# Side-chain swaps in a minibinder against an Aeromicrobium polyketide cyclase

The target is a polyketide cyclase / dehydrase and lipid transport protein from Aeromicrobium, or possibly one domain of it.

Target: MWSRPYFLRSRWVLPVGRGELWDALLSQLESGDPLPWWGSVRAVGTTPDTIDLRADTGLGYRLRFTVSDLELARPDHLTFSADGDLRGRAVVRFVPAARSATILLIEWDVVATRVWMRSVDPLARPIFVVSHAVLMRRGERRLAAWLEGGDLRTPRRLGRWLRNLSVGSRGA

Starting binder: SEAERNARDFARIARAFGRDLGGALGRAVERWLRRNYALVAPRSSDPDVAEMLNFLDRVHRIFVLGQ

Folding the sequences together gives this model.
Amino acid sequence: MWSRPYFLRSRWVLPVGRGELWDALLSQLESGDPLPWWGSVRAVGTTPDTIDLRADTGLGYRLRFTVSDLELARPDHLTFSADGDLRGRAVVRFVPAARSATILLIEWDVVATRVWMRSVDPLARPIFVVSHAVLMRRGERRLAAWLEGGDLRTPRRLGRWLRNLSVGSRGA
Amino acid sequence: SEAERNARDFARIARAFGRDLGGALGRAVERWLRRNYALVAPRSSDPDVAEMLNFLDRVHRIFVLGQ
């Protein structure tokens, strides 16, 4: 390990219950299009075992890294490894809050692997921390909006199918 | 664009640092550049160096030029 790690924490408050939030997020992963709501953090490639992410920071640089080793403990938490421009591990905990709301506690324990970032680290470390916070705050706002869109939380085809089951089976 | 939105959000948060802290950071960037210019300028076609210079330019614009 050549550089000093970053311990980055974020707290997202989201307007759905824990089980619903879990299923909404993981269905996007299973469909092969994870994180469609974020914008500045995008999936640029997927395999059954990995997700390649690109984060566009707005400060003249971009981070590319691969997520792997996803471990799931529905509906409580998930963990994964990152490698590439960021190397380390992350934990996402789903904490129930009152009245159909969930708090996501998102923790990153990573190093920046780019030589130039390590070279400017003594000067730029607080800037990188705030840049992370900006990306994460945007992520919270975008996910909350996506969830409050109603129709986007349940796939349109799935929602119609469920309605048909409650009236009587008609076939998909 | 999302990059433009992120840059504006960063600038808003950076202004909360206050003029004294932001000014000190901008001066530190300028000092770093002066000390390292001869080393980095010949290598500015290297993508890693170019990205570093893009980053430092953006930081300078935010904290010194108020952009």
């Amino acid at each position: 390990m050549w550089s000093r790690p970053y311990f980055l924490r974020s707290r997202w408050v989201l307007p759905v219950g824990r089980g619903e939030l879990w299923d909404a997020l993981l269905s996007q992963l299973e469909s092969g299009d994870p994180l469609p709501w974020w914008g500045s953090v995008r999936a640029v490639g997927t395999t059954p075992d990995t997700i390649d992410l690109r984060a566009d920071t707005g400060l003249g640089y971009r981070l590319r890294f691969t997520v792997s080793d996803l471990e799931l403990a529905r509906p409580d938490h998930l963990t994964f490894s990152a490698d590439g421009d960021l190397r380390g591990r992350a934990v996402v905990r789903f904490v129930p809050a009152a009245r159909s709301a969930t708090i996501l506690l998102i923790e990153w324990d990573v190093v920046a692997t780019r030589v130039w970032m390590r070279s400017v680290d003594p000067l730029a470390r607080p800037i990188f921390v705030v840049s992370h916070a900006v990306l994460m705050r945007r992520g919270e706002r975008r996910l909350a909006a996506w969830l409050e869109g109603g129709d986007l939380r349940t796939p349109r085809r799935l929602g119609r199918w469920l309605r048909n089951l409650s009236v009587g089976s008609r076939g998909a | 664009s999302e990059a433009e939105r992120n840059a504006r959000d960063f600038a808003r948060i950076a202004r909360a640092f206050g003029r004294d802290l932001g000014g000190a950071l901008g001066r530190a960037v300028e000092r770093w550049l002066r000390r390292n210019y001869a080393l980095v300028a010949p290598r500015s076609s290297d993508p890693d160096v170019a990205e570093m210079l893009n980053f430092l330019d953006r930081v300078h614009r935010i904290f010194v030029l108020g952009q």

All structures and binding outcomes here are computed predictions, not measurements.

## Mutant 1: R5Q and E51K

Binder R5 hydrogen-bonds through its backbone to the like-charged target R138. Binder E51 forms a salt bridge with target R114, touches Y61, and hydrogen-bonds to W116 and the R62 backbone.

Binding-wise, the R5Q/E51K mutant is predicted to be severely impaired. It cannot be placed reliably on the target. Lysine facing target R114 probably turns attraction into repulsion, although R5Q may contribute.

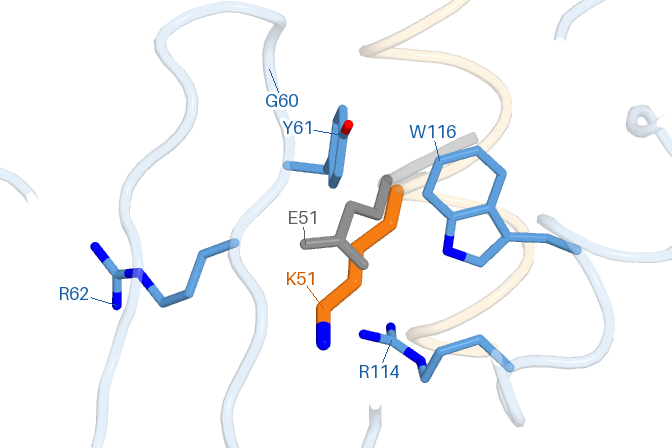
E51K overlaid on the earlier pose, with the old side chain gray, the new orange, and target residues including Y61, R62 and R114 blue. Throughout, dashed lines are the polar contacts of just the one model drawn; the discussion ignores those that don't recur across predictions.

## Mutant 2: W32V

Binder W32, on helix 2, rests against target V120 and L123.

With W32V in place, the binder is predicted to bind better, and it becomes the running best. Valine keeps the V120 contact, while binder A28, V29 and L33 reach target L123, A124 and V120, respectively. Binder D48 and E51 lose target W116. In this background, the smaller side chain may let helix 2 settle closer.

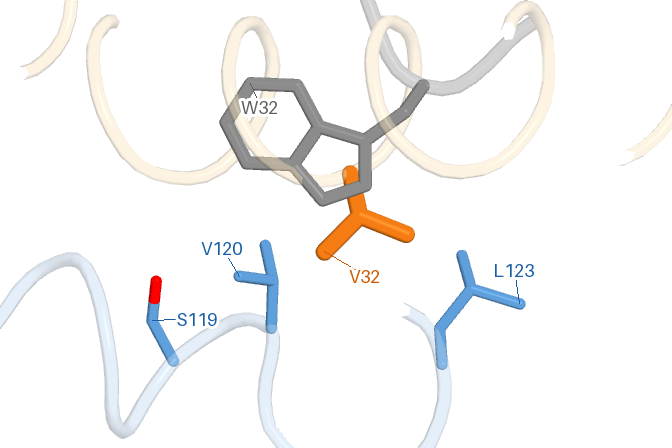
W32V beside target S119, V120 and L123.

## Mutant 3: M52F

Binder M52, on helix 3, lies against target W116.

Introduce M52F and what you get is a steep decline in predicted binding. Phenylalanine still meets W116, but binder L25, V29 and V32 lose hydrophobic contacts. Among these particular neighbours, the rigid ring may displace helix 2. The running best stands.

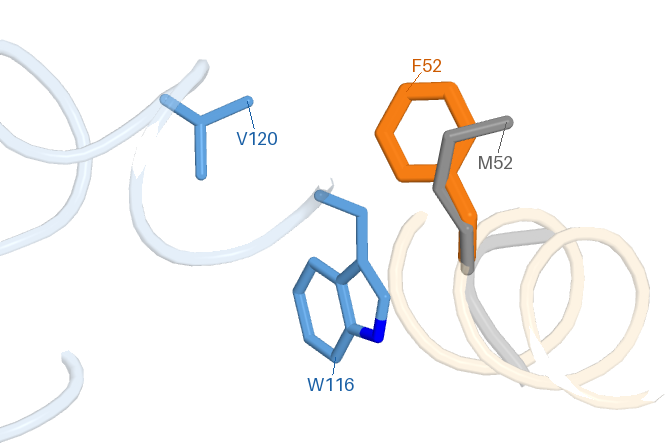
M52F beside target W116 and V120.

## Mutant 4: F10Y

Binder F10, on helix 1, sits among target L59, I127, V130, S131 and V134.

In modelled binding, the F10Y mutant is impaired, so F10 stays. Tyrosine hydrogen-bonds to the target T57 backbone but leaves I127, and binder N6 loses its bond to the target D56 backbone. Accommodating a hydroxyl in this largely nonpolar patch may cost more than it returns.

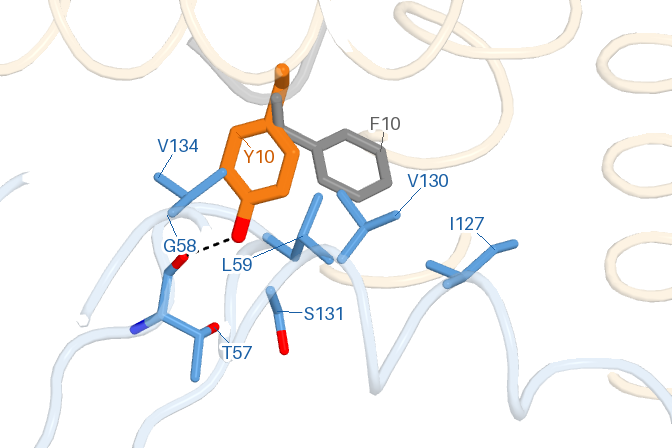
F10Y among target T57, L59, I127 and V134.

## Mutant 5: N54T and F55W

Binder N54 hydrogen-bonds to the target G60 backbone, while binder F55 nestles among target L59, Y61, W116, I127 and F128.

With N54T and F55W in place, the binder is expected to bind far worse, and neither is kept. No dependable arrangement emerges. Tryptophan may overfill the pocket, or threonine may forfeit the hydrogen bond.

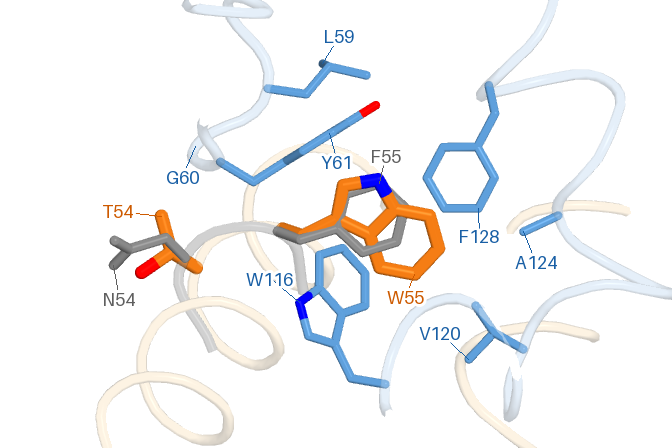
N54T and F55W near target G60, Y61, W116 and F128.

## Mutant 6: G18A and L39Y

Neither binder G18, on helix 1, nor L39, on helix 2, touches the target consistently.

Introduce G18A and L39Y and predicted binding improves, giving a new running best. Y39 only grazes target V115 and S119, but the binder repositions: its V40, F55 and V59 gain target W116, A124 and I127, respectively, while its E2 loses contacts. Alanine may steady helix 1, or tyrosine may encourage the shift; their effects are not separated.

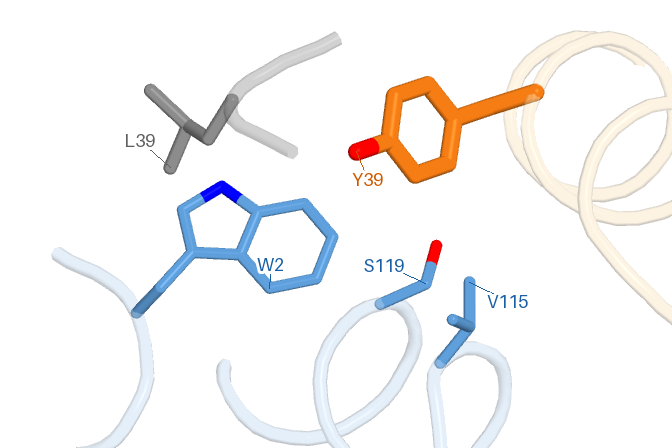
L39Y near target V115 and S119, with the old binder overlaid on the new pose.

## Mutant 7: D48Q and R58K

Binder D48 forms a salt bridge with target R114. Binder R58 touches target L59 and hydrogen-bonds to the target G58 backbone.

Binding-wise, the D48Q/R58K mutant is computed to be greatly impaired, and it is dropped. Q48 merely brushes target R114 and W116, K58 retains only L59, and binder F55 loses target F128. Losing both polar links is the likely cause.

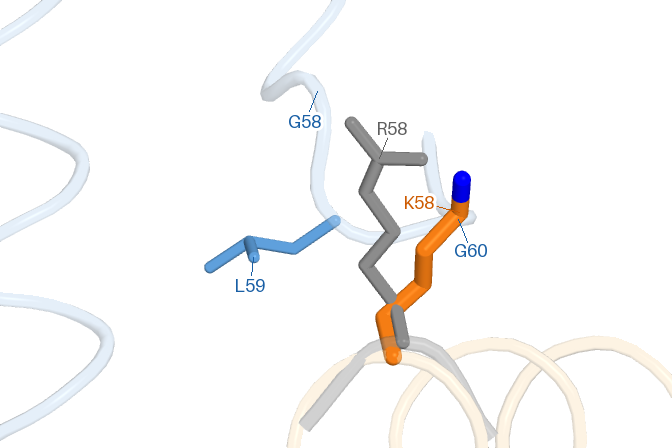
R58K beside target G58, L59 and G60.

## Mutant 8: D48Y and V59Y

Binder D48 pairs with target R114, and binder V59 leans on target I127.

With D48Y and V59Y in place, predicted binding is far worse, and the running best stands. The binder's placement becomes uncertain. Lost charge at 48 or crowding at 59 could be responsible.

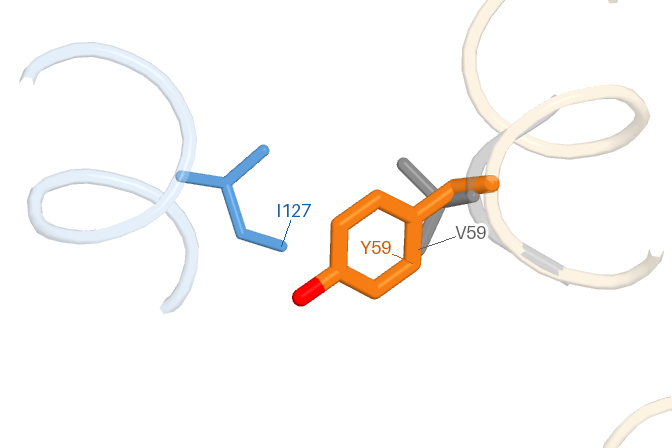
V59Y near target I127, overlaid on the earlier pose.

## Mutant 9: N36V and M52F

Binder N36, on helix 2, hydrogen-bonds to target S119, and binder M52 touches target W116.

Introduce N36V and M52F and the result is an improvement in predicted binding, so both join the running best. V36 lightly touches target S119 and V120, while F52 spans W116 and V120. M52F alone fares badly in mutant 3, so valine, or the pose adopted in mutant 6, may make room for the ring.

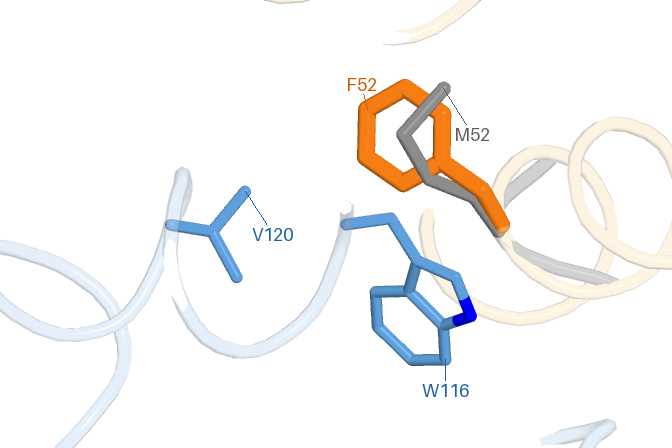
M52F with target W116 and V120.

## Mutant 10: V32W and F52M

Binder V32 skims target L123, and binder F52 covers target W116 and V120. Both swaps restore starting residues.

In predicted binding, the V32W/F52M mutant is heavily impaired, and it is discarded. W32 reaches target V120, L123 and A124, but the binder moves, its M52 misses V120, and its V40 leaves W116. Looser packing around target W116 and V120 may outweigh the gains.

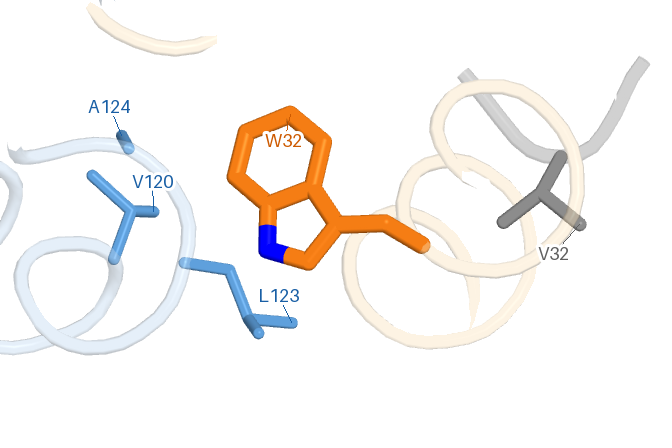
V32W near target V120, L123 and A124, with the old binder overlaid on the new pose.

## Mutant 11: V40A

Binder V40, on helix 2, contacts target W116.

With V40A in place, the binder is expected to bind about the same, and V40 stays. Alanine still reaches W116, and binder V36 settles against target S119 and V120, perhaps compensating for the lost bulk.

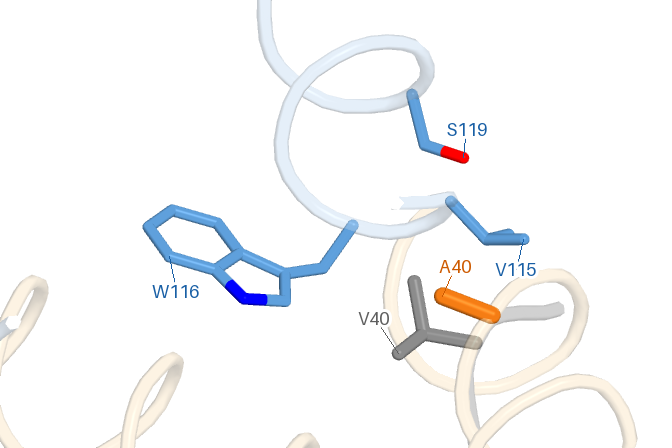
V40A beside target V115, W116 and S119.

## Mutant 12: R43E

Binder R43, on helix 2, makes glancing contact with target V115.

Introduce R43E and what you get is a decline in computed binding, so R43 remains. Glutamate touches V115 just as lightly, and the contacts do not explain the loss.

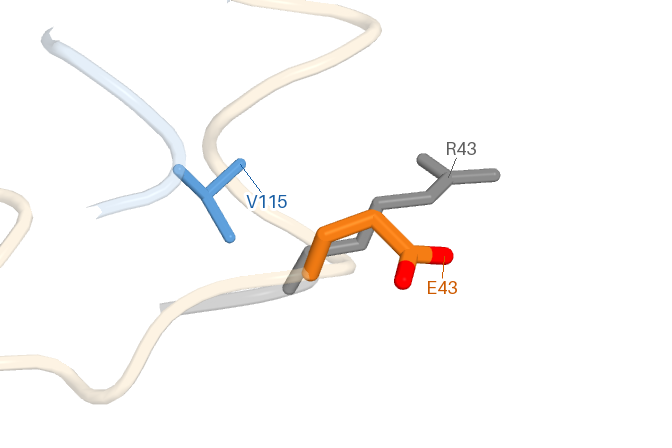
R43E beside target V115.

## Mutant 13: F63K

Binder F63, late in helix 3, rests on target I127.

Binding-wise, the F63K mutant is predicted to be badly impaired, and it is set aside. Lysine also reaches I127, but a flexible, charged chain probably covers this nonpolar surface poorly.

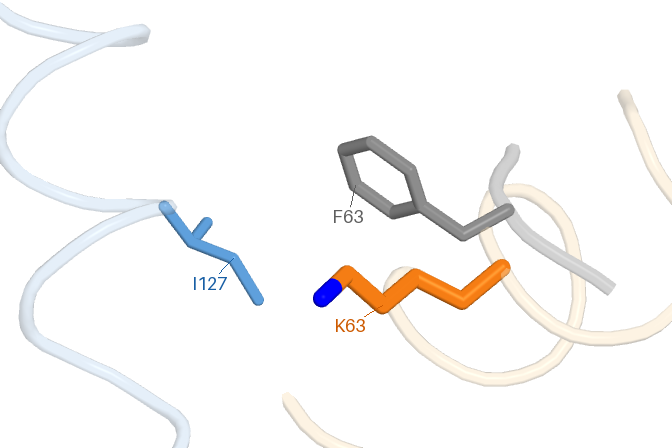
F63K beside target I127.

## Mutant 14: E51F

Binder E51 touches target Y61, hydrogen-bonds to the R62 backbone and pairs with R114.

With E51F in place, modelled binding is far worse, and E51 stays. No trustworthy complex results, probably because phenylalanine can make neither of the carboxylate's polar interactions.

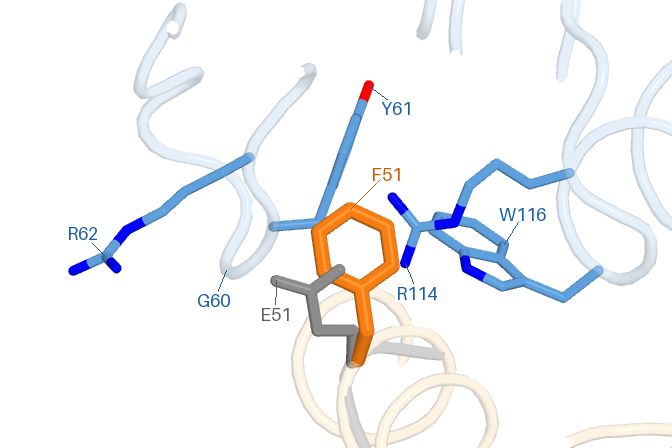
E51F near target Y61, R62 and R114, overlaid on the earlier pose.

## Mutant 15: V32W and F63I

Binder V32 just reaches target L123, while binder F63 lies on target I127.

Introduce V32W and F63I and there is no appreciable shift in predicted binding; the running best stands. W32 meets target V120 and L123, and I63 keeps I127. Unless the swaps offset each other, both are tolerated here, which points toward F52M as the liability in mutant 10.

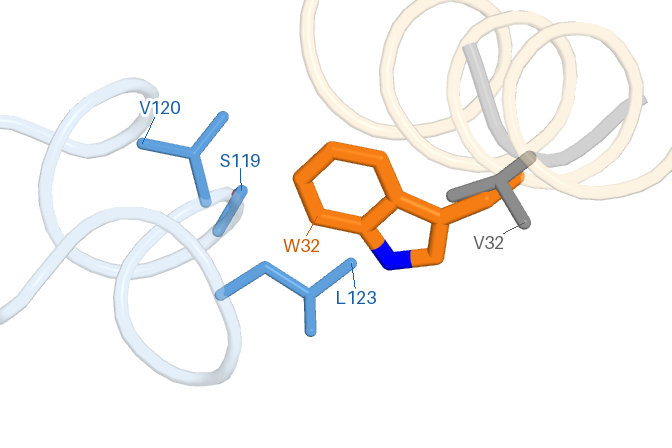
V32W beside target S119, V120 and L123.

## Mutant 16: Y39N and F55D

Binder Y39 now rests on target V115, and binder F55 fills the pocket lined by target L59, Y61, W116, A124, I127 and F128.

In computed binding, the Y39N/F55D mutant is severely impaired, and it is not kept. The binder finds no well-defined position. Burying aspartate in a hydrophobic pocket is the likeliest cause, though Y39N is not tested alone.

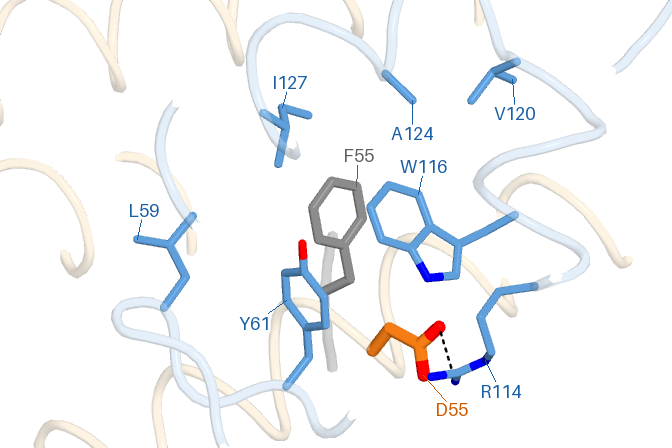
F55D among target L59, Y61, W116 and I127.

## The overall best

Mutant 9, carrying G18A, W32V, N36V, L39Y and M52F, is predicted to bind far better than the starting design.

Final binder: SEAERNARDFARIARAFARDLGGALGRAVERVLRRVYAYVAPRSSDPDVAEFLNFLDRVHRIFVLGQ

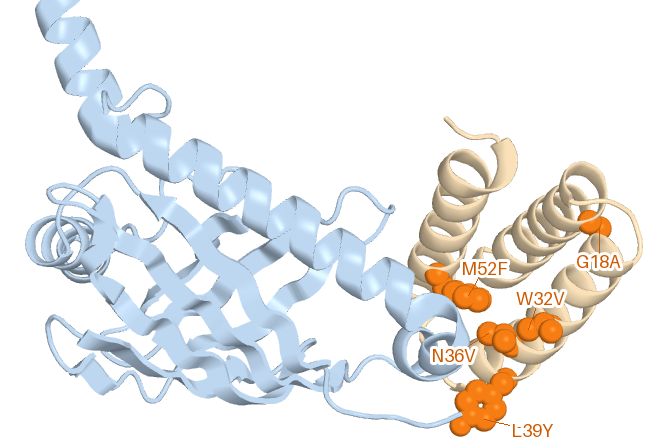
The final complex, with the target pale blue, the binder pale orange, and side chains that differ from the start as orange spheres.

## What this target wants

The predictions favor an interface carried by binder helix 3, with F55 in the hydrophobic pocket and nonpolar residues at 59 and 63 covering target I127. Around this core, they favor acidic D48 and E51 facing target R114, and binder N54 and R58 against the target's G58–G60 loop. Among these polar residues, only E51 is tested alone.

On binder helix 2, the best design places Y39 on target V115, and either valine or alanine at 40 serves against target W116. Binder F52 is favored over target W116 and V120 only in the context of A18, V36 and Y39.

The predictions disfavor charge at binder positions 55 and 63, loss of the acids, tyrosine at 10 and glutamate at 43. Judging from paired swaps, extra bulk at 55 or 59 is also best avoided.